# A nanobody at the helix and loop surface of a rice kinase

A valine sits beside an aspartate at the end of a helix, putting a hydrophobic side chain next to a negative charge. This pair and a neighbouring loop form part of a nanobody's modelled site on an RNA-polymerase-subunit kinase from rice (Oryza).

Target sequence, possibly a single domain: MKPAGKPYDLCRPGTLPYTSPEQLAGNRCYGPAVDMWALGCIMGELLTGAPLFGGDMTEKELLADLTANLCDQLKELLYDVLPELSPAAREVLSGLLAFDPEKRMTAVEALEHRWFADEPKKAEFPGFA

Starting nanobody: QVQLQESGGGLVQAGGSLRLSCAASGRTRFIRAMGWFRQAPGKEREFVAAIIFYDGSTKYVDSVKGRFTISRDNSKNTVYLEMNSLKPEDTAVYYCGAAYFANDYIRTPEGINYWGQGTQVTVSS

This is the structural model for those sequences.
């Protein structure tokens, strides 16, 4: 029996579309970086009106897709789909959706980011300002 | 970028049928809807039909309801417009369109992010 309290083996509801690359690879639920990936997926879904990832894919297909294509997917998302995002919002979204959990924006970095720390004189969700 | 390639246009007698195809290629991951518009000479580009990828629902302009059917293949990169009982007033250049946002705005040209080059449909009496 694995130890009780194995962290983050329990992903939030809404499983595959919010599952991080390291979870898909079998390095499940290590550290809060998994939650930050899910937050990036939620942010992207709120901005676009639909889940960013997953669709009709299996776990293996999704891992392969993210491994090969995430950089291009983020460029498409930030510059083709959401061209009016502020530079600050782009930094946050891309930071949350970093493939490598060691490079992913942490909760501390997010809370100190100018997009969240400043009053919204420049940063806002597109279409809701 | 997204590229859209239409095919299937041509000349047909009134009462005939045509099937238009539109293949999407390039960076299509976030396309949420595709559809067809048409433009007759001297007129504005008008909505014909759309399919919403999320739920498969379809929308049509009233003048084509019951005659035209939009569908999407299993690969999800190609949409079709089956046009039956064609009339001379259906004569136009038909444009495929693709959209990032699947709302009622897709019924207008402003809701479309990418356009094909168009394919001519001519219906003779």
């Amino acid at each position: 029996m694995k130890p009780a309290g194995k962290p983050y083996d329990l992903c939030r509801p809404g499983t595959l579309p919010y599952t991080s690359p390291e979870q898909l690879a079998g390095n499940r639920c290590y550290g809060p970086a998994v939650d930050m990936w899910a937050l990036g997926c939620i942010m992207g879904e709120l901005l676009t009106g639909a889940p960013l990832f997953g669709g009709d894919m299996t776990e293996k297909e999704l891992l392969a897709d993210l491994t090969a294509n995430l950089c291009d997917q983020l460029k498409e998302l930030l510059y083709d789909v959401l061209p009016e995002l502020s530079p600050a919002a782009r930094e946050v979204l891309s930071g949350l959706l970093a493939f490598d959990p060691e490079k992913r924006m942490t909760a501390v970095e997010a809370l100190e980011h100018r997009w969240f720390a400043d009053e919204p004189k420049k940063a806002e969700f597109p279409g809701f300002a | 970028q997204v590229q859209l390639q239409e095919s299937g246009g041509g000349l047909v007698q009134a009462g005939g049928s045509l099937r238009l195809s539109c293949a999407a290629s390039g960076r299509t991951r976030f396309i949420r809807a595709m559809g067809w518009f048409r433009q007759a000479p001297g007129k504005e580009r008008e909505f014909v039909a759309a399919i919403i990828f999320y739920d498969g629902s379809t929308k049509y302009v009233d003048s084509v309801k019951g005659r035209f059917t939009i569908s999407r293949d299993n690969s999800k990169n190609t949409v079709y417009l089956e046009m039956n009982s064609l009339k001379p007033e259906d004569t136009a250049v038909y444009y495929c369109g693709a959209a990032y946002f699947a709302n009622d705005y897709i019924r207008t040209p402003e809701g479309i992010n990418y356009w094909g080059q168009g394919t001519q449909v001519t219906v003779s009496s």

All structures and outcomes here are computed, and none is measured. Numbering runs sequentially along each chain, without an antibody scheme. Each mutant is built from, and compared with, the best design so far, called the reference.

At the start, the binder's F30 lies against target L52, Q73, E76, L77 and V81, while its Y100 covers D80 and V81. Binder R27, R29 and framework K76 form salt bridges with target D80, D65 and D56, respectively. Binder R32 meets target A50 and P51, and binder F101 touches target T48.

## The helical face and its neighbouring loop

The mutant F30W+R32Y+Y100D ranks far worse than the starting design, which remains the reference. No reliable binding arrangement emerges. The replacements enlarge the ring against target L77 and V81, remove the arginine that bonds to the P51 backbone, and put an acid where tyrosine meets D80. Any of these could be harmful.

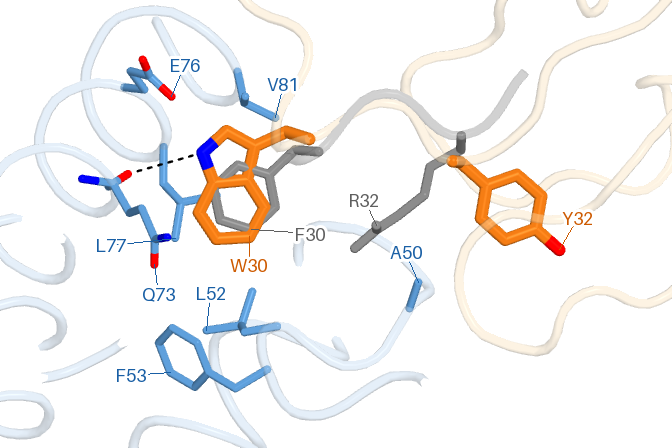
F30W and R32Y near target A50, L52, L77 and V81, with old side chains gray, new ones orange and target residues blue. Here and below, any dashes link polar atoms that lie close in one sampled model; some don't hold up in repeat predictions, and the text doesn't count them.

R29K+F101I+A102I is predicted to strengthen binding and becomes the reference. Lysine preserves the salt bridge to target D65 and the contact with Q73, and I101 takes over against T48. Where alanine had no lasting contact, I102 rests on target G49 and makes a main-chain hydrogen bond with T48. Binder Y54 also reaches target A50. Closer packing along the loop is a plausible benefit, though the three replacements share the result.

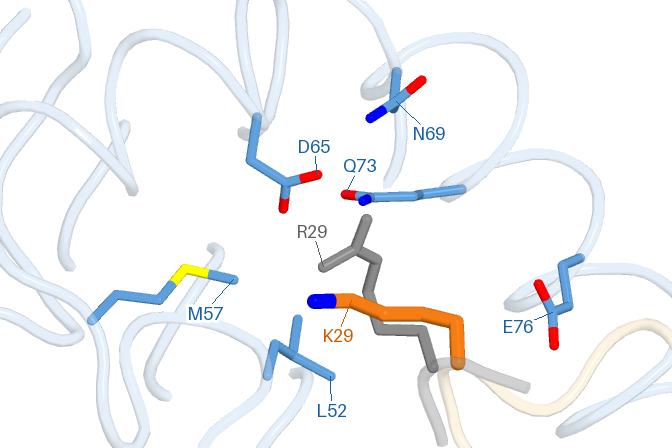
R29K with target L52, D65 and Q73.

Y100R ranks worse, so tyrosine stays. Arginine still touches target V81 and forms a salt bridge with E76, but gives up the packing on D80. Binder R32 loses its hydrogen bonds to the target backbone at P51 and L52, and Y54 leaves A50. The new charge pair apparently cannot make up for the missing ring and these losses.

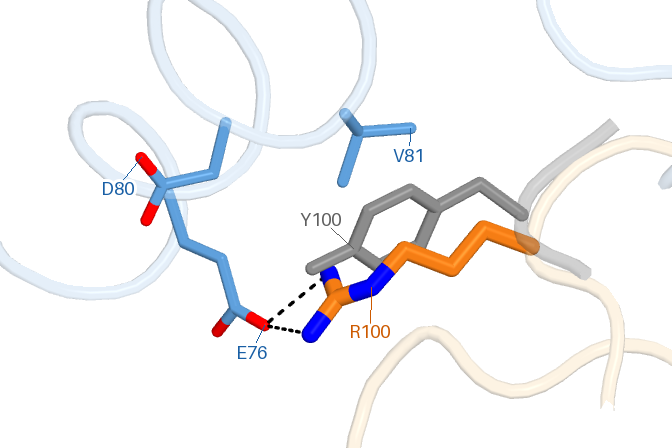
Y100R with target E76, D80 and V81.

## The loop from T48 to P51

By the score, Y54H is superior, and histidine is carried forward. Both rings at this CDR2 position lie against target A50 and P51. A smaller ring may sit more comfortably on these compact residues, but the unchanged contacts do not explain the gain.

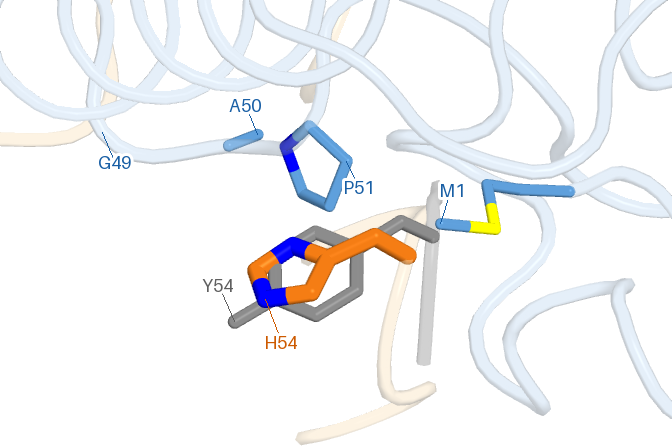
Y54H with target G49, A50 and P51.

With I102F, the design ranks far worse and the reference stands. Isoleucine lies on target G49 while its main chain bonds to T48; with phenylalanine, the complex cannot be placed reliably. Glycine lets a partner come close to the backbone, and a large rigid ring may obstruct that approach.

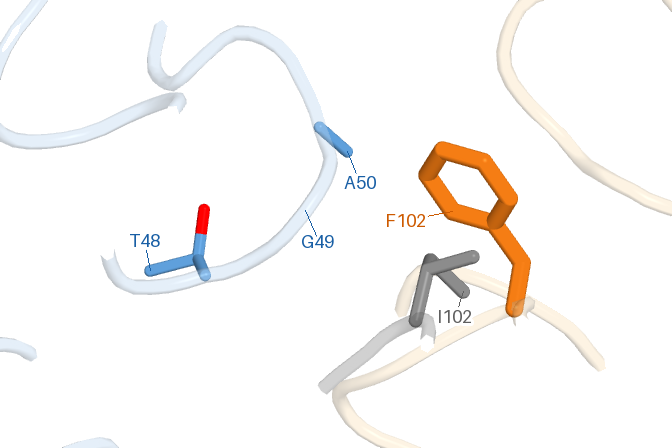
I102F with target T48, G49 and A50.

R27Y+Y100F+I102V is predicted to weaken binding greatly and is set aside. Binder R27, paired with target E76 in this reference, gives way to a tyrosine that only grazes Q73 and E76. F100 and V102 keep the contacts of their predecessors, while binder R32 loses its bond to the target's L52 backbone. The missing salt bridge is a natural suspect, but the lost hydroxyl at 100 and the smaller side chain at 102 may also matter.

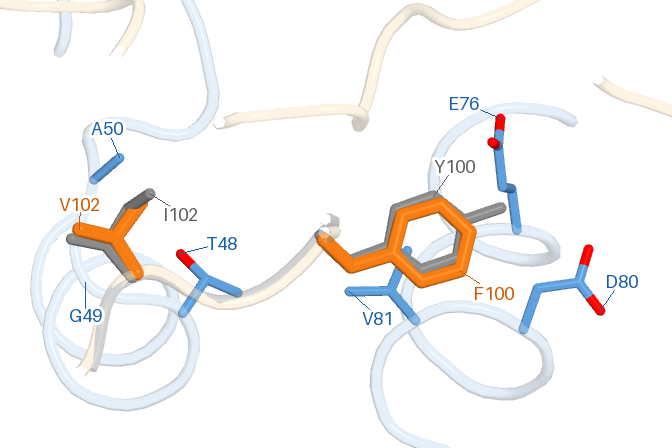
Y100F and I102V with target T48, G49, D80 and V81.

The single replacement I102S is far inferior by the score, and isoleucine is retained. Serine keeps neither the packing on target G49 nor the main-chain bond to T48, and binder H54 slips off A50. New contacts of binder R27 with target E76 and of F30 with L52 do not compensate. Serine has the same backbone groups as isoleucine, which suggests that hydrophobic packing holds them in place for the bond.

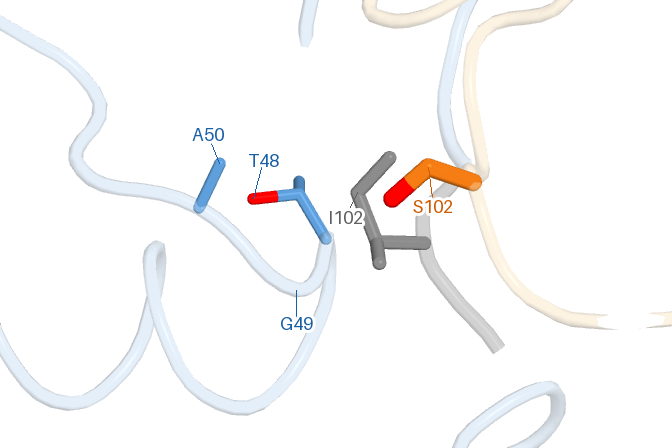
I102S with target T48, G49 and A50.

K29R+H54N+I102A also ranks far worse, leaving the reference unchanged. Arginine reproduces lysine's contacts with target D65 and Q73. N54, however, merely brushes G49 and A50 where histidine covered A50 and P51, and A102 loses its hold on T48 and G49. The two smaller side chains probably loosen the fit against the loop, though their shares cannot be separated.

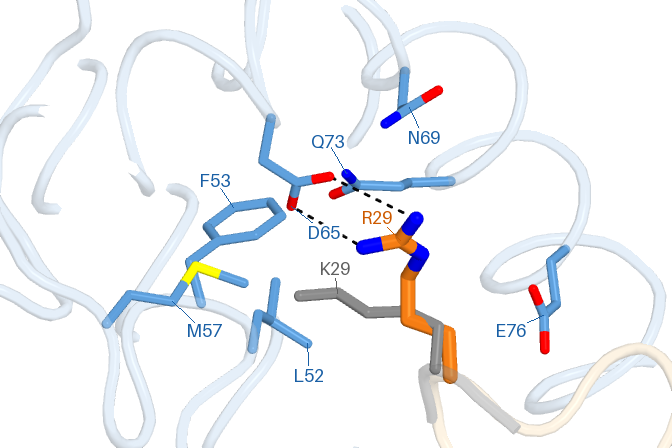
K29R with target D65, N69 and Q73.

## The acidic rim and the hydrophobic patch

For R27S+F30R+I102L, predicted binding is much weaker, and none of the replacements is kept. The model finds no dependable pose. Serine removes the charge that pairs with target E76, arginine brings a charge to the hydrophobic L77 and V81, and leucine shifts the branch point of the side chain on G49. No single cause can be assigned.

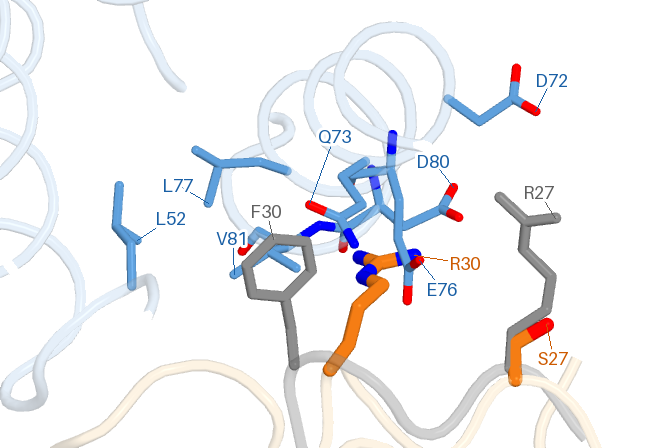
F30R and R27S near target E76, L77, D80 and V81, with the mutant laid onto the earlier design's pose.

K29Q ranks far below the reference, so lysine remains. Glutamine still lies against target Q73 and adds a hydrogen bond to it, but the salt bridge with D65 is gone, as is the bond from binder R32 to the target's L52 backbone. Lysine and arginine both reach D65, so positive charge seems to be the useful property here.

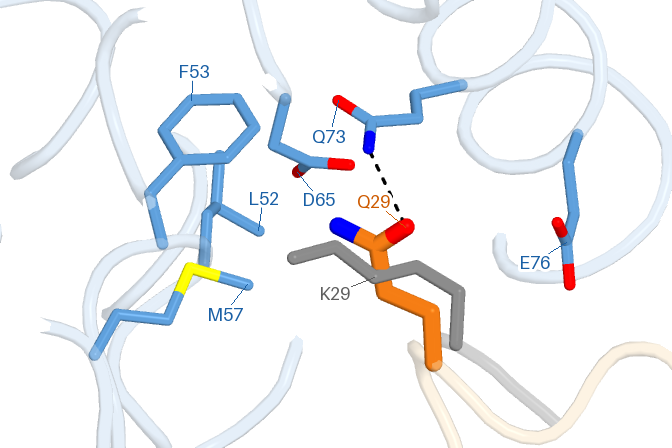
K29Q with target L52, D65 and Q73.

Y100W is predicted to weaken binding sharply and is not adopted. Tyrosine's packing on target D80 and V81 gives way to a complex with no trustworthy arrangement. Aromatic character is therefore not enough, and the fused rings may be too broad for this helix end.

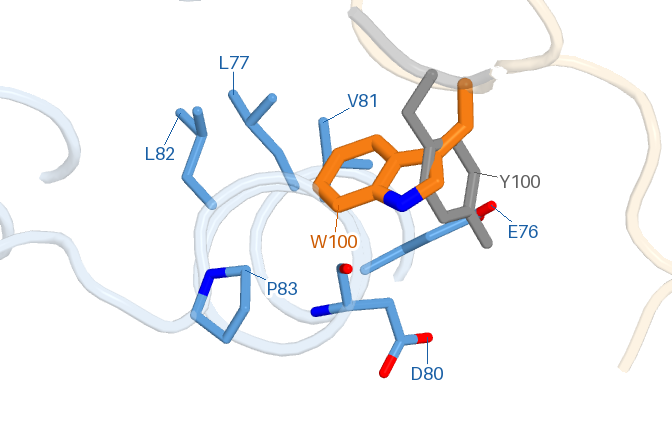
Y100W near target D80, V81 and L82, with the mutant laid onto the earlier design's pose.

## Around A50, T48 and L52

The mutant R32N ranks better and becomes the reference. Asparagine keeps the contact with target A50 but gives up arginine's hydrogen bonds to the backbone of P51 and L52, while binder F30 regains contact with L52. Those bonds are evidently dispensable in the model. A shorter side chain may let the surfaces settle together more easily.

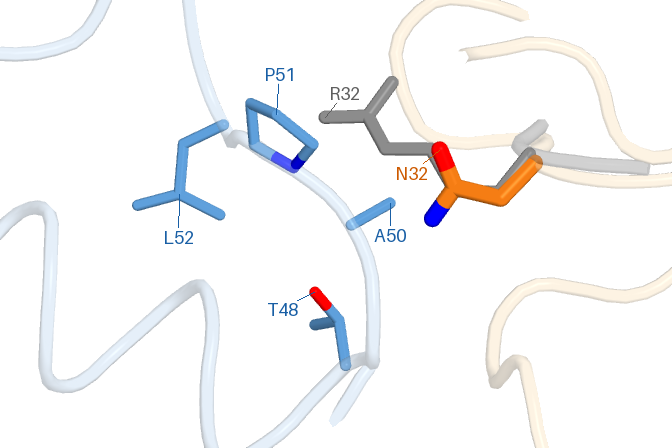
R32N with target A50, P51 and L52.

By the score, I101S is greatly inferior, and isoleucine keeps its place. Serine exchanges packing on target T48 for a hydrogen bond to that residue's backbone. Both phenylalanine and isoleucine pack here, suggesting that nonpolar coverage of T48 is worth more than an added polar bond.

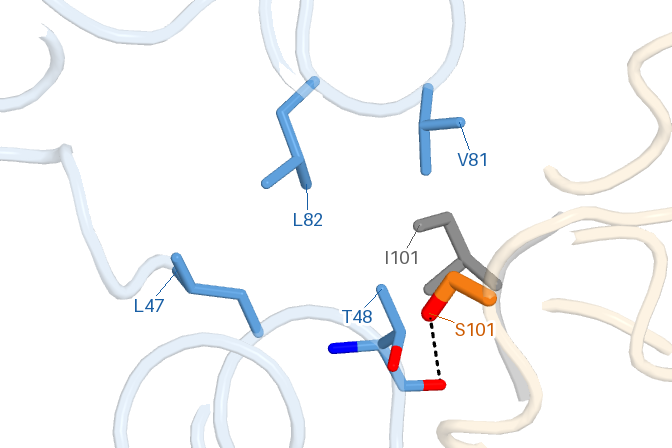
I101S with target L47, T48 and V81.

N32Y ranks far worse, so asparagine stays. In place of its contact with target A50, there is no convincing pose. The position accepts a short amide or a long, flexible arginine, so the likely difficulty is the width and stiffness of the ring. Tyrosine here could also have contributed to the result for F30W+R32Y+Y100D.

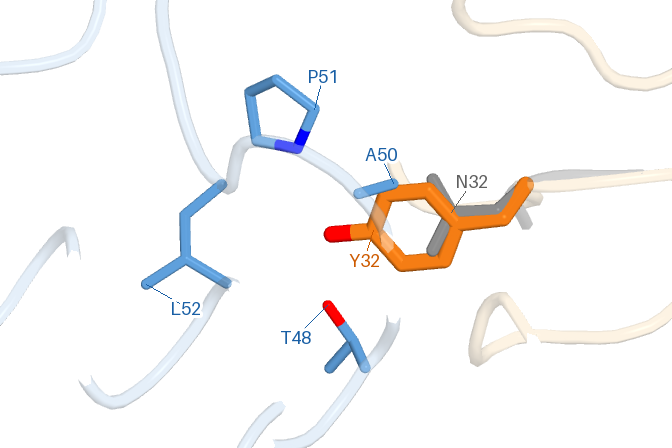
N32Y near target A50, P51 and L52, with the mutant laid onto the earlier design's pose.

K29S+F30T+Y100E is predicted to weaken binding severely, and the reference holds. Again the pose is unresolved. In this reference, binder K29 bonds to the target's L52 backbone and touches Q73, which serine is probably too short to do. Threonine removes the ring spanning target L52, L77 and V81, and glutamate brings like charge toward D80. Their separate effects remain unknown.

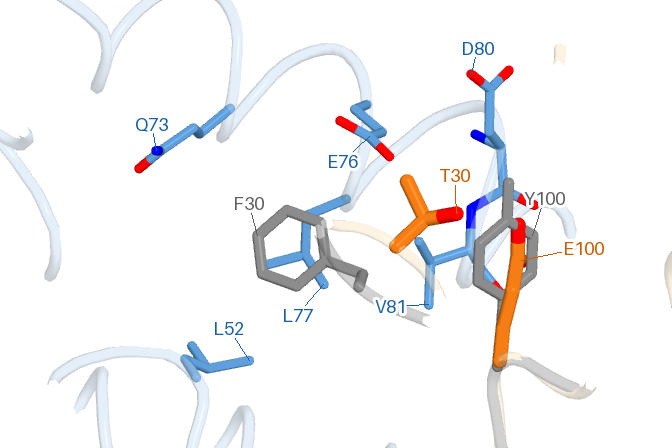
F30T and Y100E near target L52, L77, D80 and V81, with the mutant laid onto the earlier design's pose.

## The assembled interface

The best design overall carries R29K+R32N+Y54H+F101I+A102I. It ranks far better than the start, and its interface is predicted with confidence.

Its sequence: QVQLQESGGGLVQAGGSLRLSCAASGRTKFINAMGWFRQAPGKEREFVAAIIFHDGSTKYVDSVKGRFTISRDNSKNTVYLEMNSLKPEDTAVYYCGAAYIINDYIRTPEGINYWGQGTQVTVSS

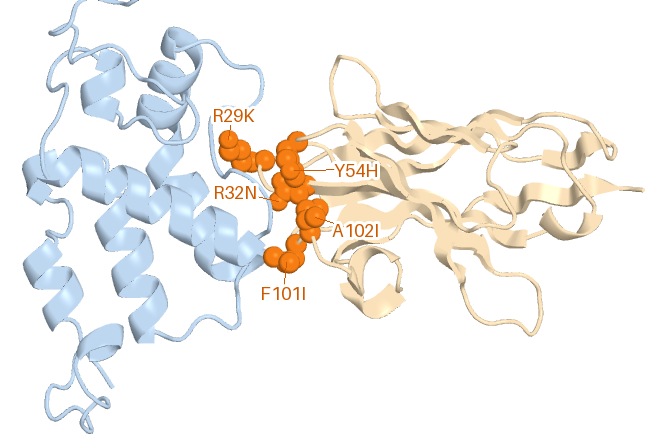
The whole final complex, with the target pale blue, the binder pale orange and side chains that differ from the start as orange spheres.

## What the target asks of a binder

On the helical face, the predictions favor two single aromatic rings: binder F30 across target L52, L77 and V81, and Y100 over D80 and V81. Arginine and especially tryptophan are poorer choices at 100. Position 30 is only ever varied with others, so the case for phenylalanine rests largely on its broad contacts.

Along the target loop, they favor close packing by moderately sized side chains. Binder I101 covers T48, I102 lies on G49 with a main-chain bond to T48, H54 meets A50 and P51, and a compact N32 touches A50. Serine at 101 or 102, phenylalanine at 102 and tyrosine at 32 are best avoided.

At the acidic rim, they favor keeping positive charge. Lysine at binder position 29 is much preferred to glutamine, although its D65 salt bridge is absent from the final model. Binder R27 pairs with target D80 and framework K76 with D56, but neither is tested alone. Across the site, the predictions do not favor gaining a hydrogen bond or salt bridge at the expense of well-fitted packing.